Side-chain edits in a minibinder designed against a Rimavirus minor tail protein

The target was a minor tail protein from Rimavirus, or possibly one domain of it. The binding site lay on its strands and adjoining loops, and included both hydrophobic side chains and exposed backbone available for hydrogen bonding.

Target sequence: MATVTTTPVVLNVGSQLIQNLGPDDLYVGQSYSDGTPTVTTANGIRLSVGESISYNNQNTKPSVVSSGTSEVRTMHSVTGVYLASAPAPAPAV

Starting binder, 86 residues: SNYNNLEKVKGNPPHEIILKLWDKYTTEEIYEIAKKDKEGFKKIVKEAAKELGLSLKDLTIEIEGDKATISLGKYPQFIMAFDKNQ

The predicted pose of the binder on its target:
């Protein structure tokens, strides 16, 4: 669990679920190639209290900023990878 | 674009099951259950699915290595990773 303020920060690298526990709105974005946050309250995807979003990139960090103060929790995941099958099915076009 | 890597979880039952587990457990508690008590993990996932009104018929729960996969029918699956792959 992390406390996010009006100063943008990055989260741990990789795919993850991100939930805003509030009390204020959370804005979610990506990071620059140097690992610094890109997100602002103008460009991020807004999560109201209780909302969640999936960040789907294994090699980069999501960034987050609050409109005030938001408690944030995450769960690391794997996206776009089917791991239970060999050989893998043909991808959808 | 900032949105290319972001996907809403609403309407995707495997992801919603995880959100339901978060009502009762921290992320770290869920990881520990999946690591140390595979049958307990399957139980709490099934209970969460029932609380969401989901059919258990098409629910699959697989734990292999440092990953747990939750699948329901044709919906996109959720793969929880306890440790980041190196």
């Amino acid at each position: 669990m992390a406390t996010v303020t009006t100063t943008p920060v990055v989260l741990n690298v990789g795919s993850q679920l991100i939930q805003n526990l509030g009390p204020d709105d959370l804005y979610v974005g990506q990071s620059y190639s140097d690992g610094t946050p890109t997100v602002t309250t103008a460009n991020g995807i807004r999560l109201s209290v209780g909302e969640s979003i999936s960040y789907n990139n294994q090699n980069t960090k999501p960034s987050v900023v609050s409109s005030g103060t938001s408690e944030v929790r995450t769960m690391h995941s794997v996206t776009g990878v089917y791991l239970a099958s060999a050989p893998a099915p043909a991808p959808a076009v | 674009s900032n949105y290319n890597n972001l996907e809403k979880v609403k309407g995707n039952p495997p992801h919603e099951i995880i959100l339901k587990l978060w009502d009762k457990y921290t992320t770290e508690e869920i990881y520990e259950i999946a690591k140390k008590d595979k049958e307990g993990f399957k139980k709490i996932v099934k209970e969460a699915a029932k609380e969401l009104g989901l059919s258990l018929k098409d629910l699959t729960i697989e734990i292999e290595g440092d990953k747990a996969t939750i699948s329901l029918g044709k919906y996109p699956q959720f793969i929880m990773a306890f440790d980041k792959n190196q």

All structures and effects on binding were computed predictions, not measurements. In the starting model, the binder's first strand paired with the target at S54, while its fourth strand paired with target H76 and V78. Its first two helices lay over the target surface around L17 and M75. Each trial made one edit to the parent, meaning the best binder up to that point.

In trial 1, W22E was predicted to weaken binding greatly. W22, in the binder's first helix, had rested against target L17, Q19, R73, T74 and M75, and its backbone had hydrogen-bonded to R73. With glutamate, no reliable bound structure emerged. A small charged group probably could not replace the broad indole ring, even with target R73 nearby.

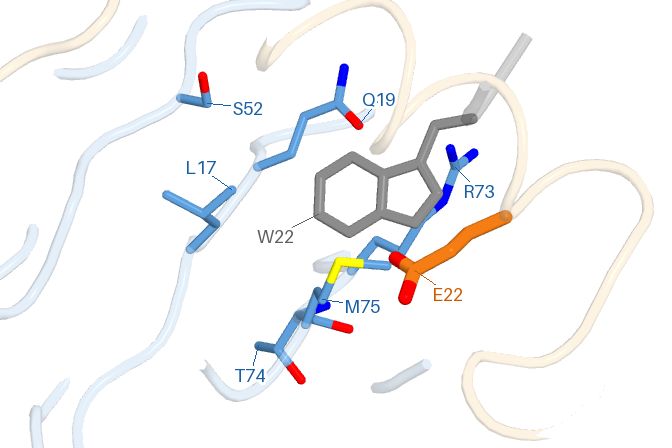
W22E beside target L17, Q19, R73, T74 and M75, with the old side chain in gray, the new one in orange and target residues in blue. Only one of the repeated predictions is pictured each time, with dashes for its possible hydrogen bonds; the discussion ignores those that don't recur across predictions.

Trial 2, T27W, gave a large predicted regression from the parent. T27, in the second helix, had hydrogen-bonded to the backbone of target T74 and touched M75. Tryptophan retained the M75 contact but not the bond. Binder I30 and F78 also lost contact with target M75, and binder I18 with target L17, suggesting that the bulky ring disturbed the surrounding fit.

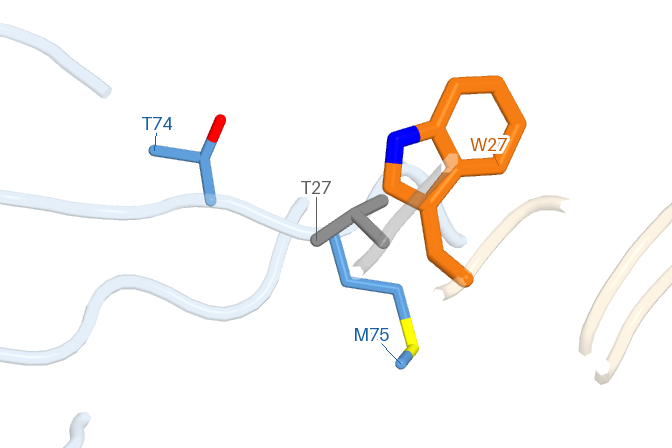
T27W beside target T74 and M75.

In comparison to the parent, the binder carrying W22N in trial 3 showed a loss of predicted affinity. Asparagine kept the backbone hydrogen bond and a contact with target R73, but no longer reached L17, Q19, T74 or M75. It was less damaging than glutamate, perhaps because it was uncharged, yet both edits pointed to a need for a large nonpolar surface here.

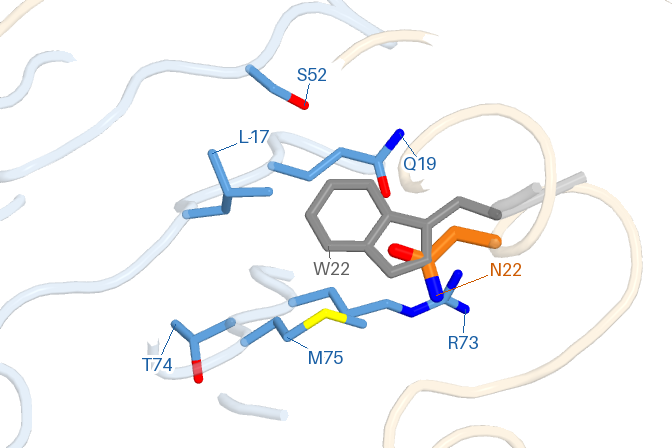
W22N near target L17, Q19, R73, T74 and M75.

The binder bearing I18K in trial 4 was expected to stick less well than the parent. I18, in the first helix, had lain against target L17 and M75. Lysine kept M75 and hydrogen-bonded to target S77, but both it and binder F78 lost contact with L17. The new bond apparently did not repay the cost of putting a charge into a hydrophobic cluster.

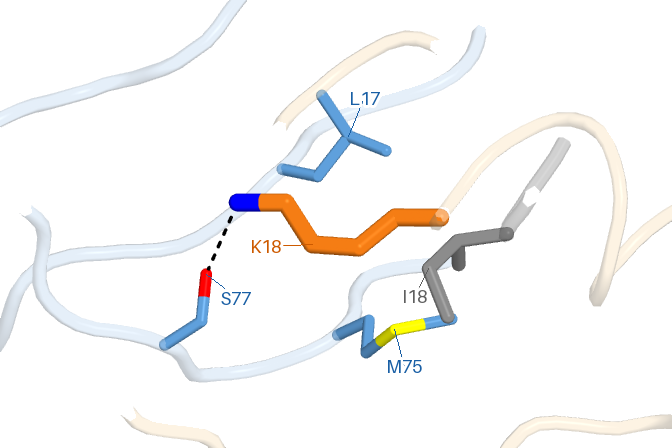
I18K beside target L17, M75 and S77.

In trial 5, F78R was predicted to reduce affinity sharply relative to the parent. F78, in the fourth strand, had covered target L17, M75 and S77. Arginine still touched L17 and hydrogen-bonded to S77, but left M75, and the backbone pairing of binder A81 with target H76 was lost. A flexible, charged side chain seemed to support neither the cluster nor the adjacent strand pairing.

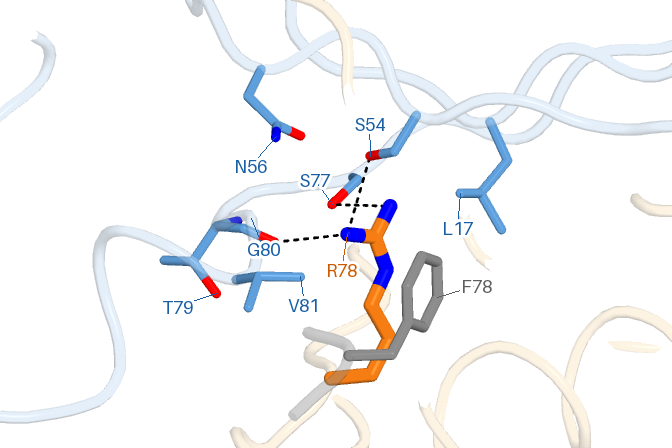
F78R with target residues including L17 and S77.

In trial 6, K84F was predicted to leave binding about unchanged. K84, in the binder's C-terminal loop, had no consistent target contact, and phenylalanine only grazed target H76. Elsewhere, binder L6 reached target G29 and binder K8 bonded to target R46 and E51, without a net benefit.

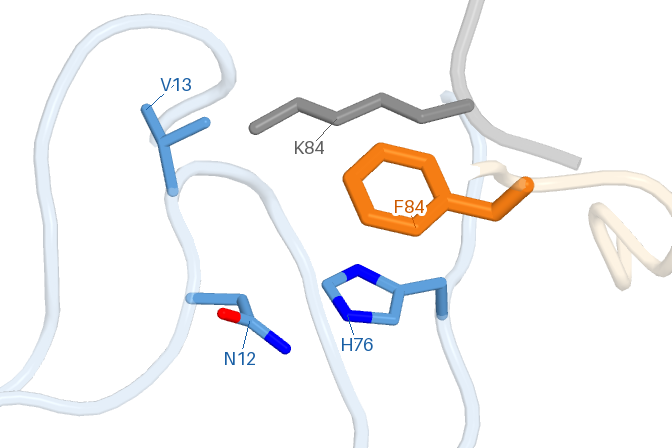
K84F near target N12, V13 and H76, with the old binder superimposed on the new pose.

Trial 7, T27P, gave a large computed regression from the parent. The model could not place this binder on the target with confidence. Proline has neither a hydroxyl nor a backbone NH, and it constrains the chain. Together with T27W, this suggested that the position needed a small residue able to hydrogen-bond to the backbone of target T74.

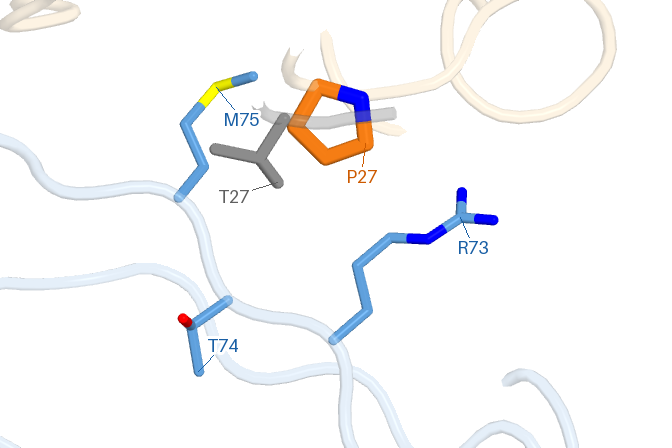
T27P near target R73, T74 and M75.

Against the parent, the binder carrying Y25N in trial 8 showed lower predicted affinity. Both residues, in the loop between the first two helices, made only marginal contact with target R73. The contacts did not explain the loss.

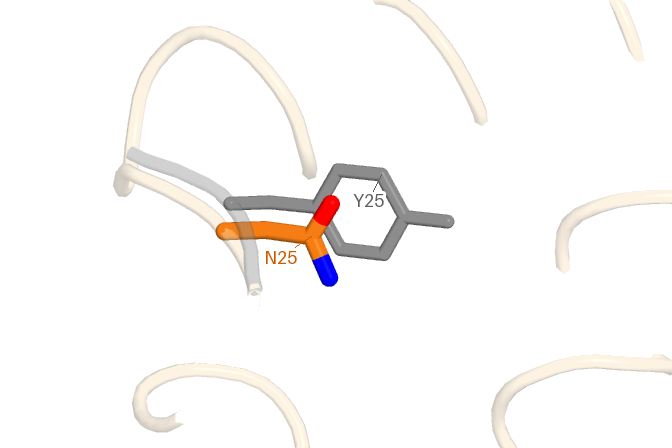
Y25N, with no target residue close enough to be drawn.

The binder bearing L6M in trial 9 was predicted to stick better than the parent and became the new parent. L6, in the first strand, had nestled among target V28, I45, I53 and Y55. Methionine kept these contacts and added G29, so its longer, flexible chain may have fitted this hydrophobic patch better. Binder K8 gained a hydrogen bond to the backbone of target R46, a contact with L47 and a salt bridge with E51, while binder N5 and E7 lost some contacts. Similar changes had accompanied K84F without benefit, so the source of the gain was uncertain.

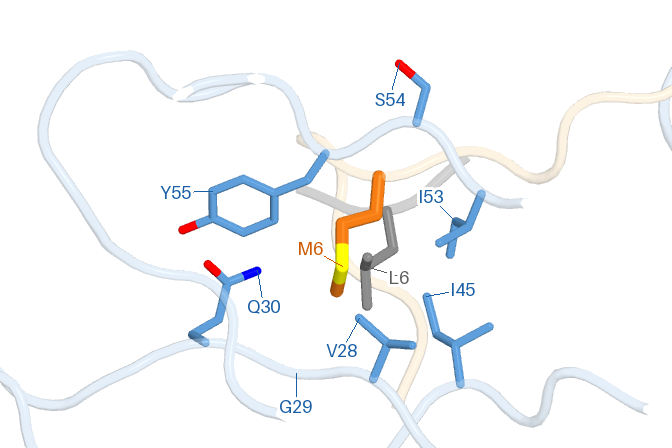
L6M among target V28, G29, I45, I53 and Y55.

In trial 10, F78Y was predicted to reduce affinity relative to the parent. Tyrosine preserved the contacts with target L17, M75 and S77 and added hydrogen bonds to the backbone of M75 and H76. Burying a hydroxyl may have cost more than these bonds returned. This would fit the larger loss with arginine, which was more polar and lacked the ring.

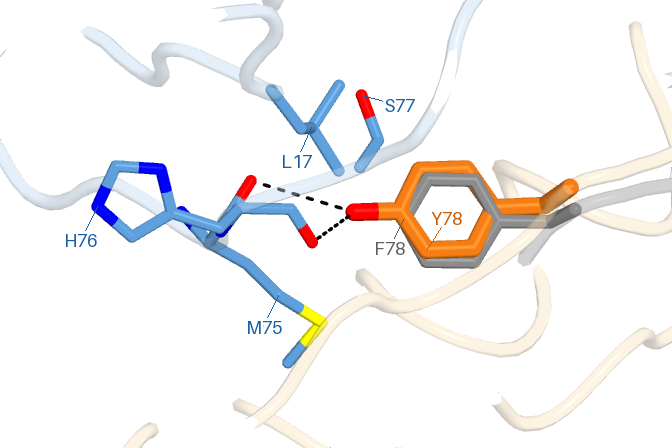
F78Y beside target L17, M75, H76 and S77.

In trial 11, L19V was predicted to strengthen binding, and the edit was carried forward with L6M. In the parent, L19 of the first helix only brushed target L17, Q19 and S52. Valine settled against S52, and binder H15 gained a hydrogen bond to target S54, although binder V9 and A81 lost contact with target L17 and H76, respectively. The shorter side chain may have let the helix sit more snugly.

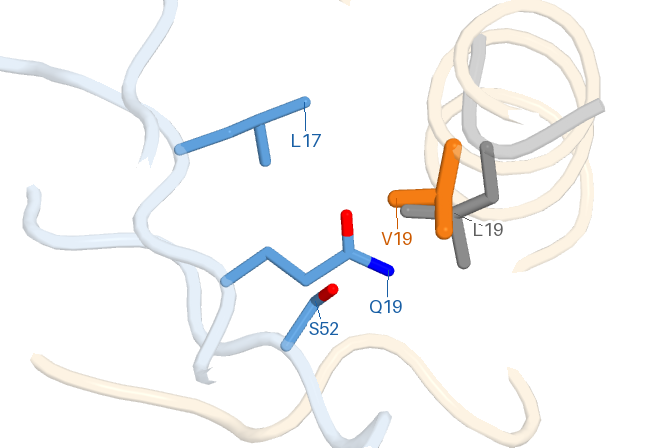
L19V near target L17, Q19 and S52.

Trial 12, K8I, produced a large predicted regression from the parent. K8, in the first strand, had extended along target L47, E51 and I53, with a salt bridge to E51 and a hydrogen bond to the backbone of R46. Isoleucine made no lasting contact, and the backbone pairing of binder V9 with target S52 also disappeared. A short nonpolar branch presumably lacked both the reach and the polar tip that suited this site.

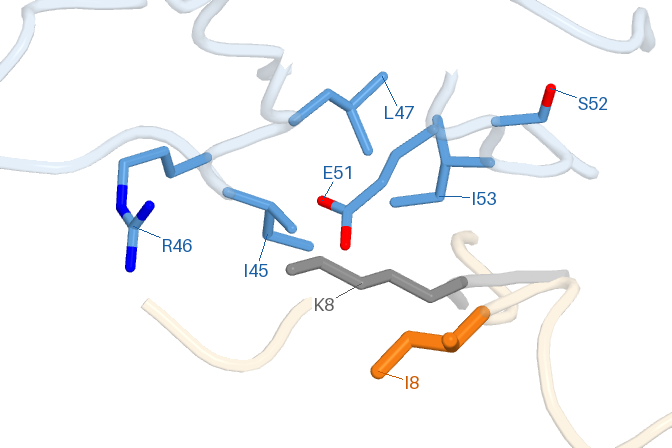
K8I near target R46, L47, E51 and I53.

Compared with the parent, the binder carrying S71K in trial 13 showed essentially no change in predicted affinity. Neither residue at this third-strand position engaged the target consistently. The hydrogen bond from binder H15 to target S54 disappeared at no evident cost.

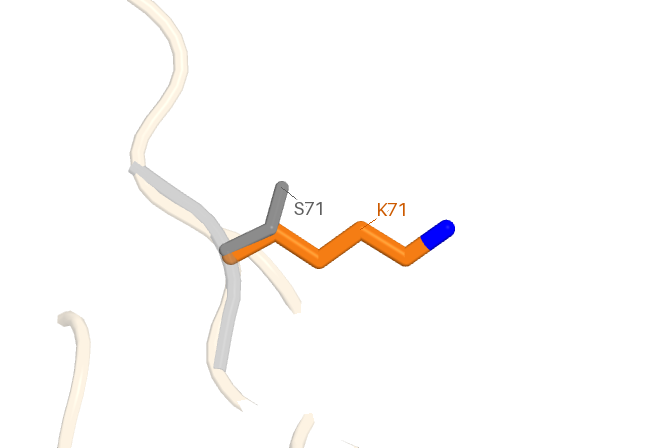
S71K, with no target residue close enough to be drawn.

The binder bearing M6P in trial 14 was expected to stick far less well than the parent. Proline still touched target I45, I53 and Y55 but lost V28 and G29. Neighboring binder N5 lost its hydrogen bond to target Q30 and its backbone pairing with N56. Proline probably both underfilled the patch and distorted the strand, whereas leucine and methionine could accommodate an extended backbone.

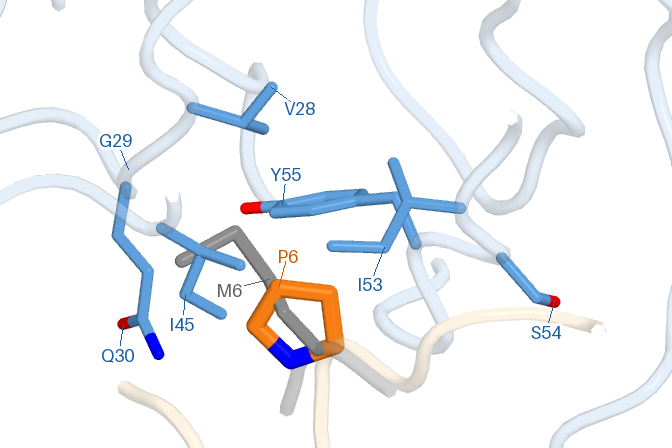
M6P among target V28, G29, Q30, I45, I53 and Y55.

In trial 15, H15W was predicted to roughly preserve the parent's affinity. H15, in the first helix, had hydrogen-bonded to target S54, and tryptophan lay against that residue instead. The bond therefore appeared replaceable, and was unlikely to be the whole explanation for the gain with L19V.

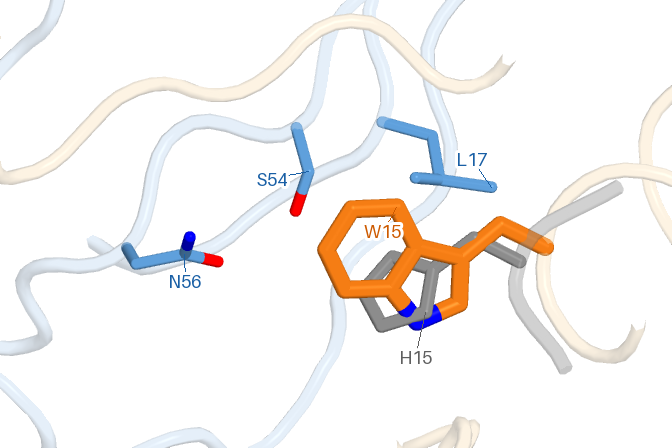
H15W near target L17, S54 and N56.

In trial 16, V9T was predicted to leave binding much as it was. V9, just after the first strand, had paired its backbone with target S52 and touched S52 and I53. Threonine, which has nearly the same branched shape, kept all of this and added a hydrogen bond to S52. Shape seemed to matter more than polarity.

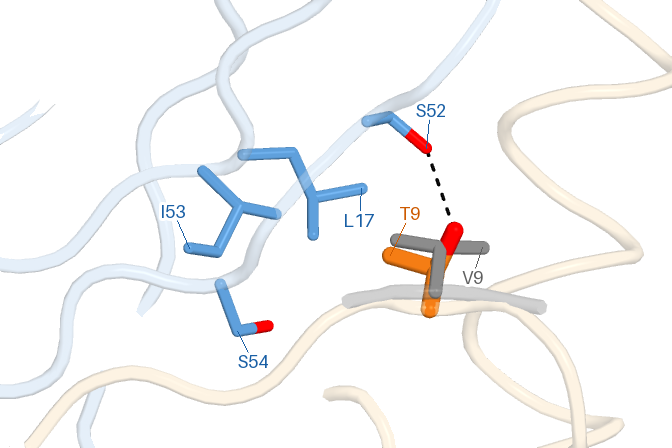
V9T beside target S52 and I53.

Trial 17, E7L, brought no appreciable predicted change from the parent. This first-strand residue paired with target S54 through its backbone, which leucine did equally well. Binder K8 lost its contacts with target L47 and E51, including the salt bridge, suggesting that the bridge alone did not account for the value of that lysine.

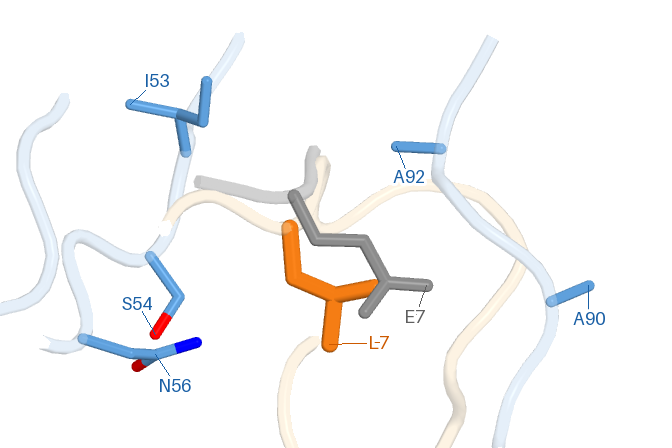
E7L near target I53, S54 and N56.

In comparison to the parent, the binder carrying Q86R in trial 18 showed about the same computed affinity. The C-terminal glutamine had only skimmed target N12, T74 and H76, and arginine likewise skimmed V13 and H76. The position was probably too peripheral for the added charge to matter.

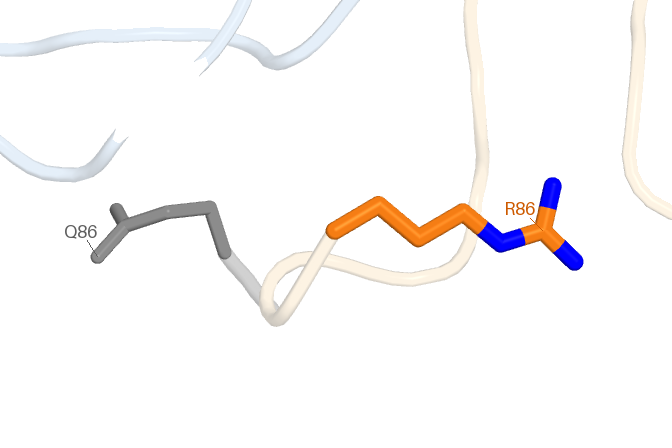
Q86R, with the old binder superimposed on the new pose and no target residue close enough to be drawn.

The binder bearing V9L in trial 19 was predicted to stick much less well than the parent. Leucine lost the backbone pairing with target S52 and the contact with I53, and only grazed S52 and S54. Valine and threonine are compact, branch at the beta carbon and favor an extended backbone. The longer leucine may have pushed this end of the strand away.

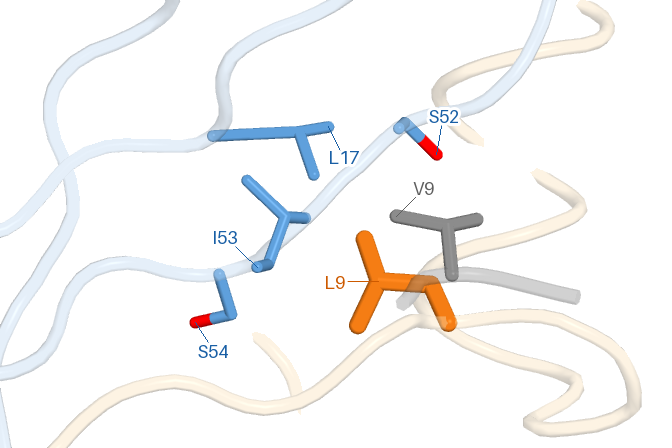
V9L near target S52, I53 and S54.

The best design overall was L6M/L19V, which was predicted to bind far better than the starting binder and had a confidently modelled interface.

Final sequence: SNYNNMEKVKGNPPHEIIVKLWDKYTTEEIYEIAKKDKEGFKKIVKEAAKELGLSLKDLTIEIEGDKATISLGKYPQFIMAFDKNQ

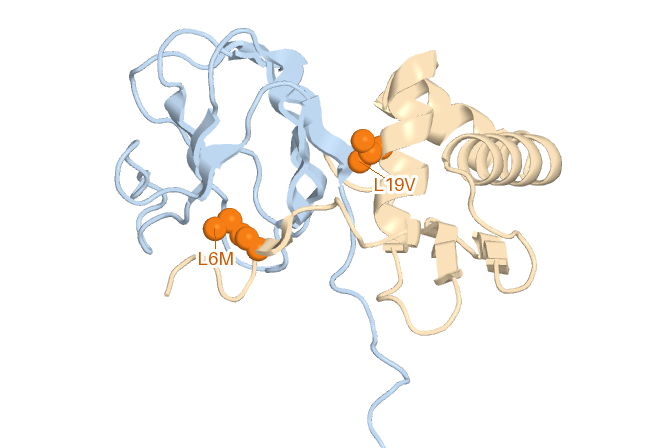
The final complex, with the target in pale blue, the binder in pale orange and the side chains that differ from the start as orange spheres.

Overall, the predictions favored a binder that covered the target's hydrophobic patches while pairing with its exposed backbone. Around target L17 and M75, they favored a large aromatic at binder position 22, an aliphatic residue at 18, phenylalanine at 78 and a small hydrogen-bonding threonine at 27. On the patch formed by target V28, I45, I53 and Y55, they favored methionine at binder position 6. Near target R46 through I53, they favored a long lysine at binder position 8, a compact beta-branched residue at 9 and valine over leucine at 19. Binder positions 7, 15, 71, 84 and 86 tolerated the edits tried. The predictions argued against polar or charged groups at 18, 22 and 78, even when these added hydrogen bonds, and against extra bulk at 9 or 27, proline at 6 or 27, isoleucine at 8 and asparagine at 25.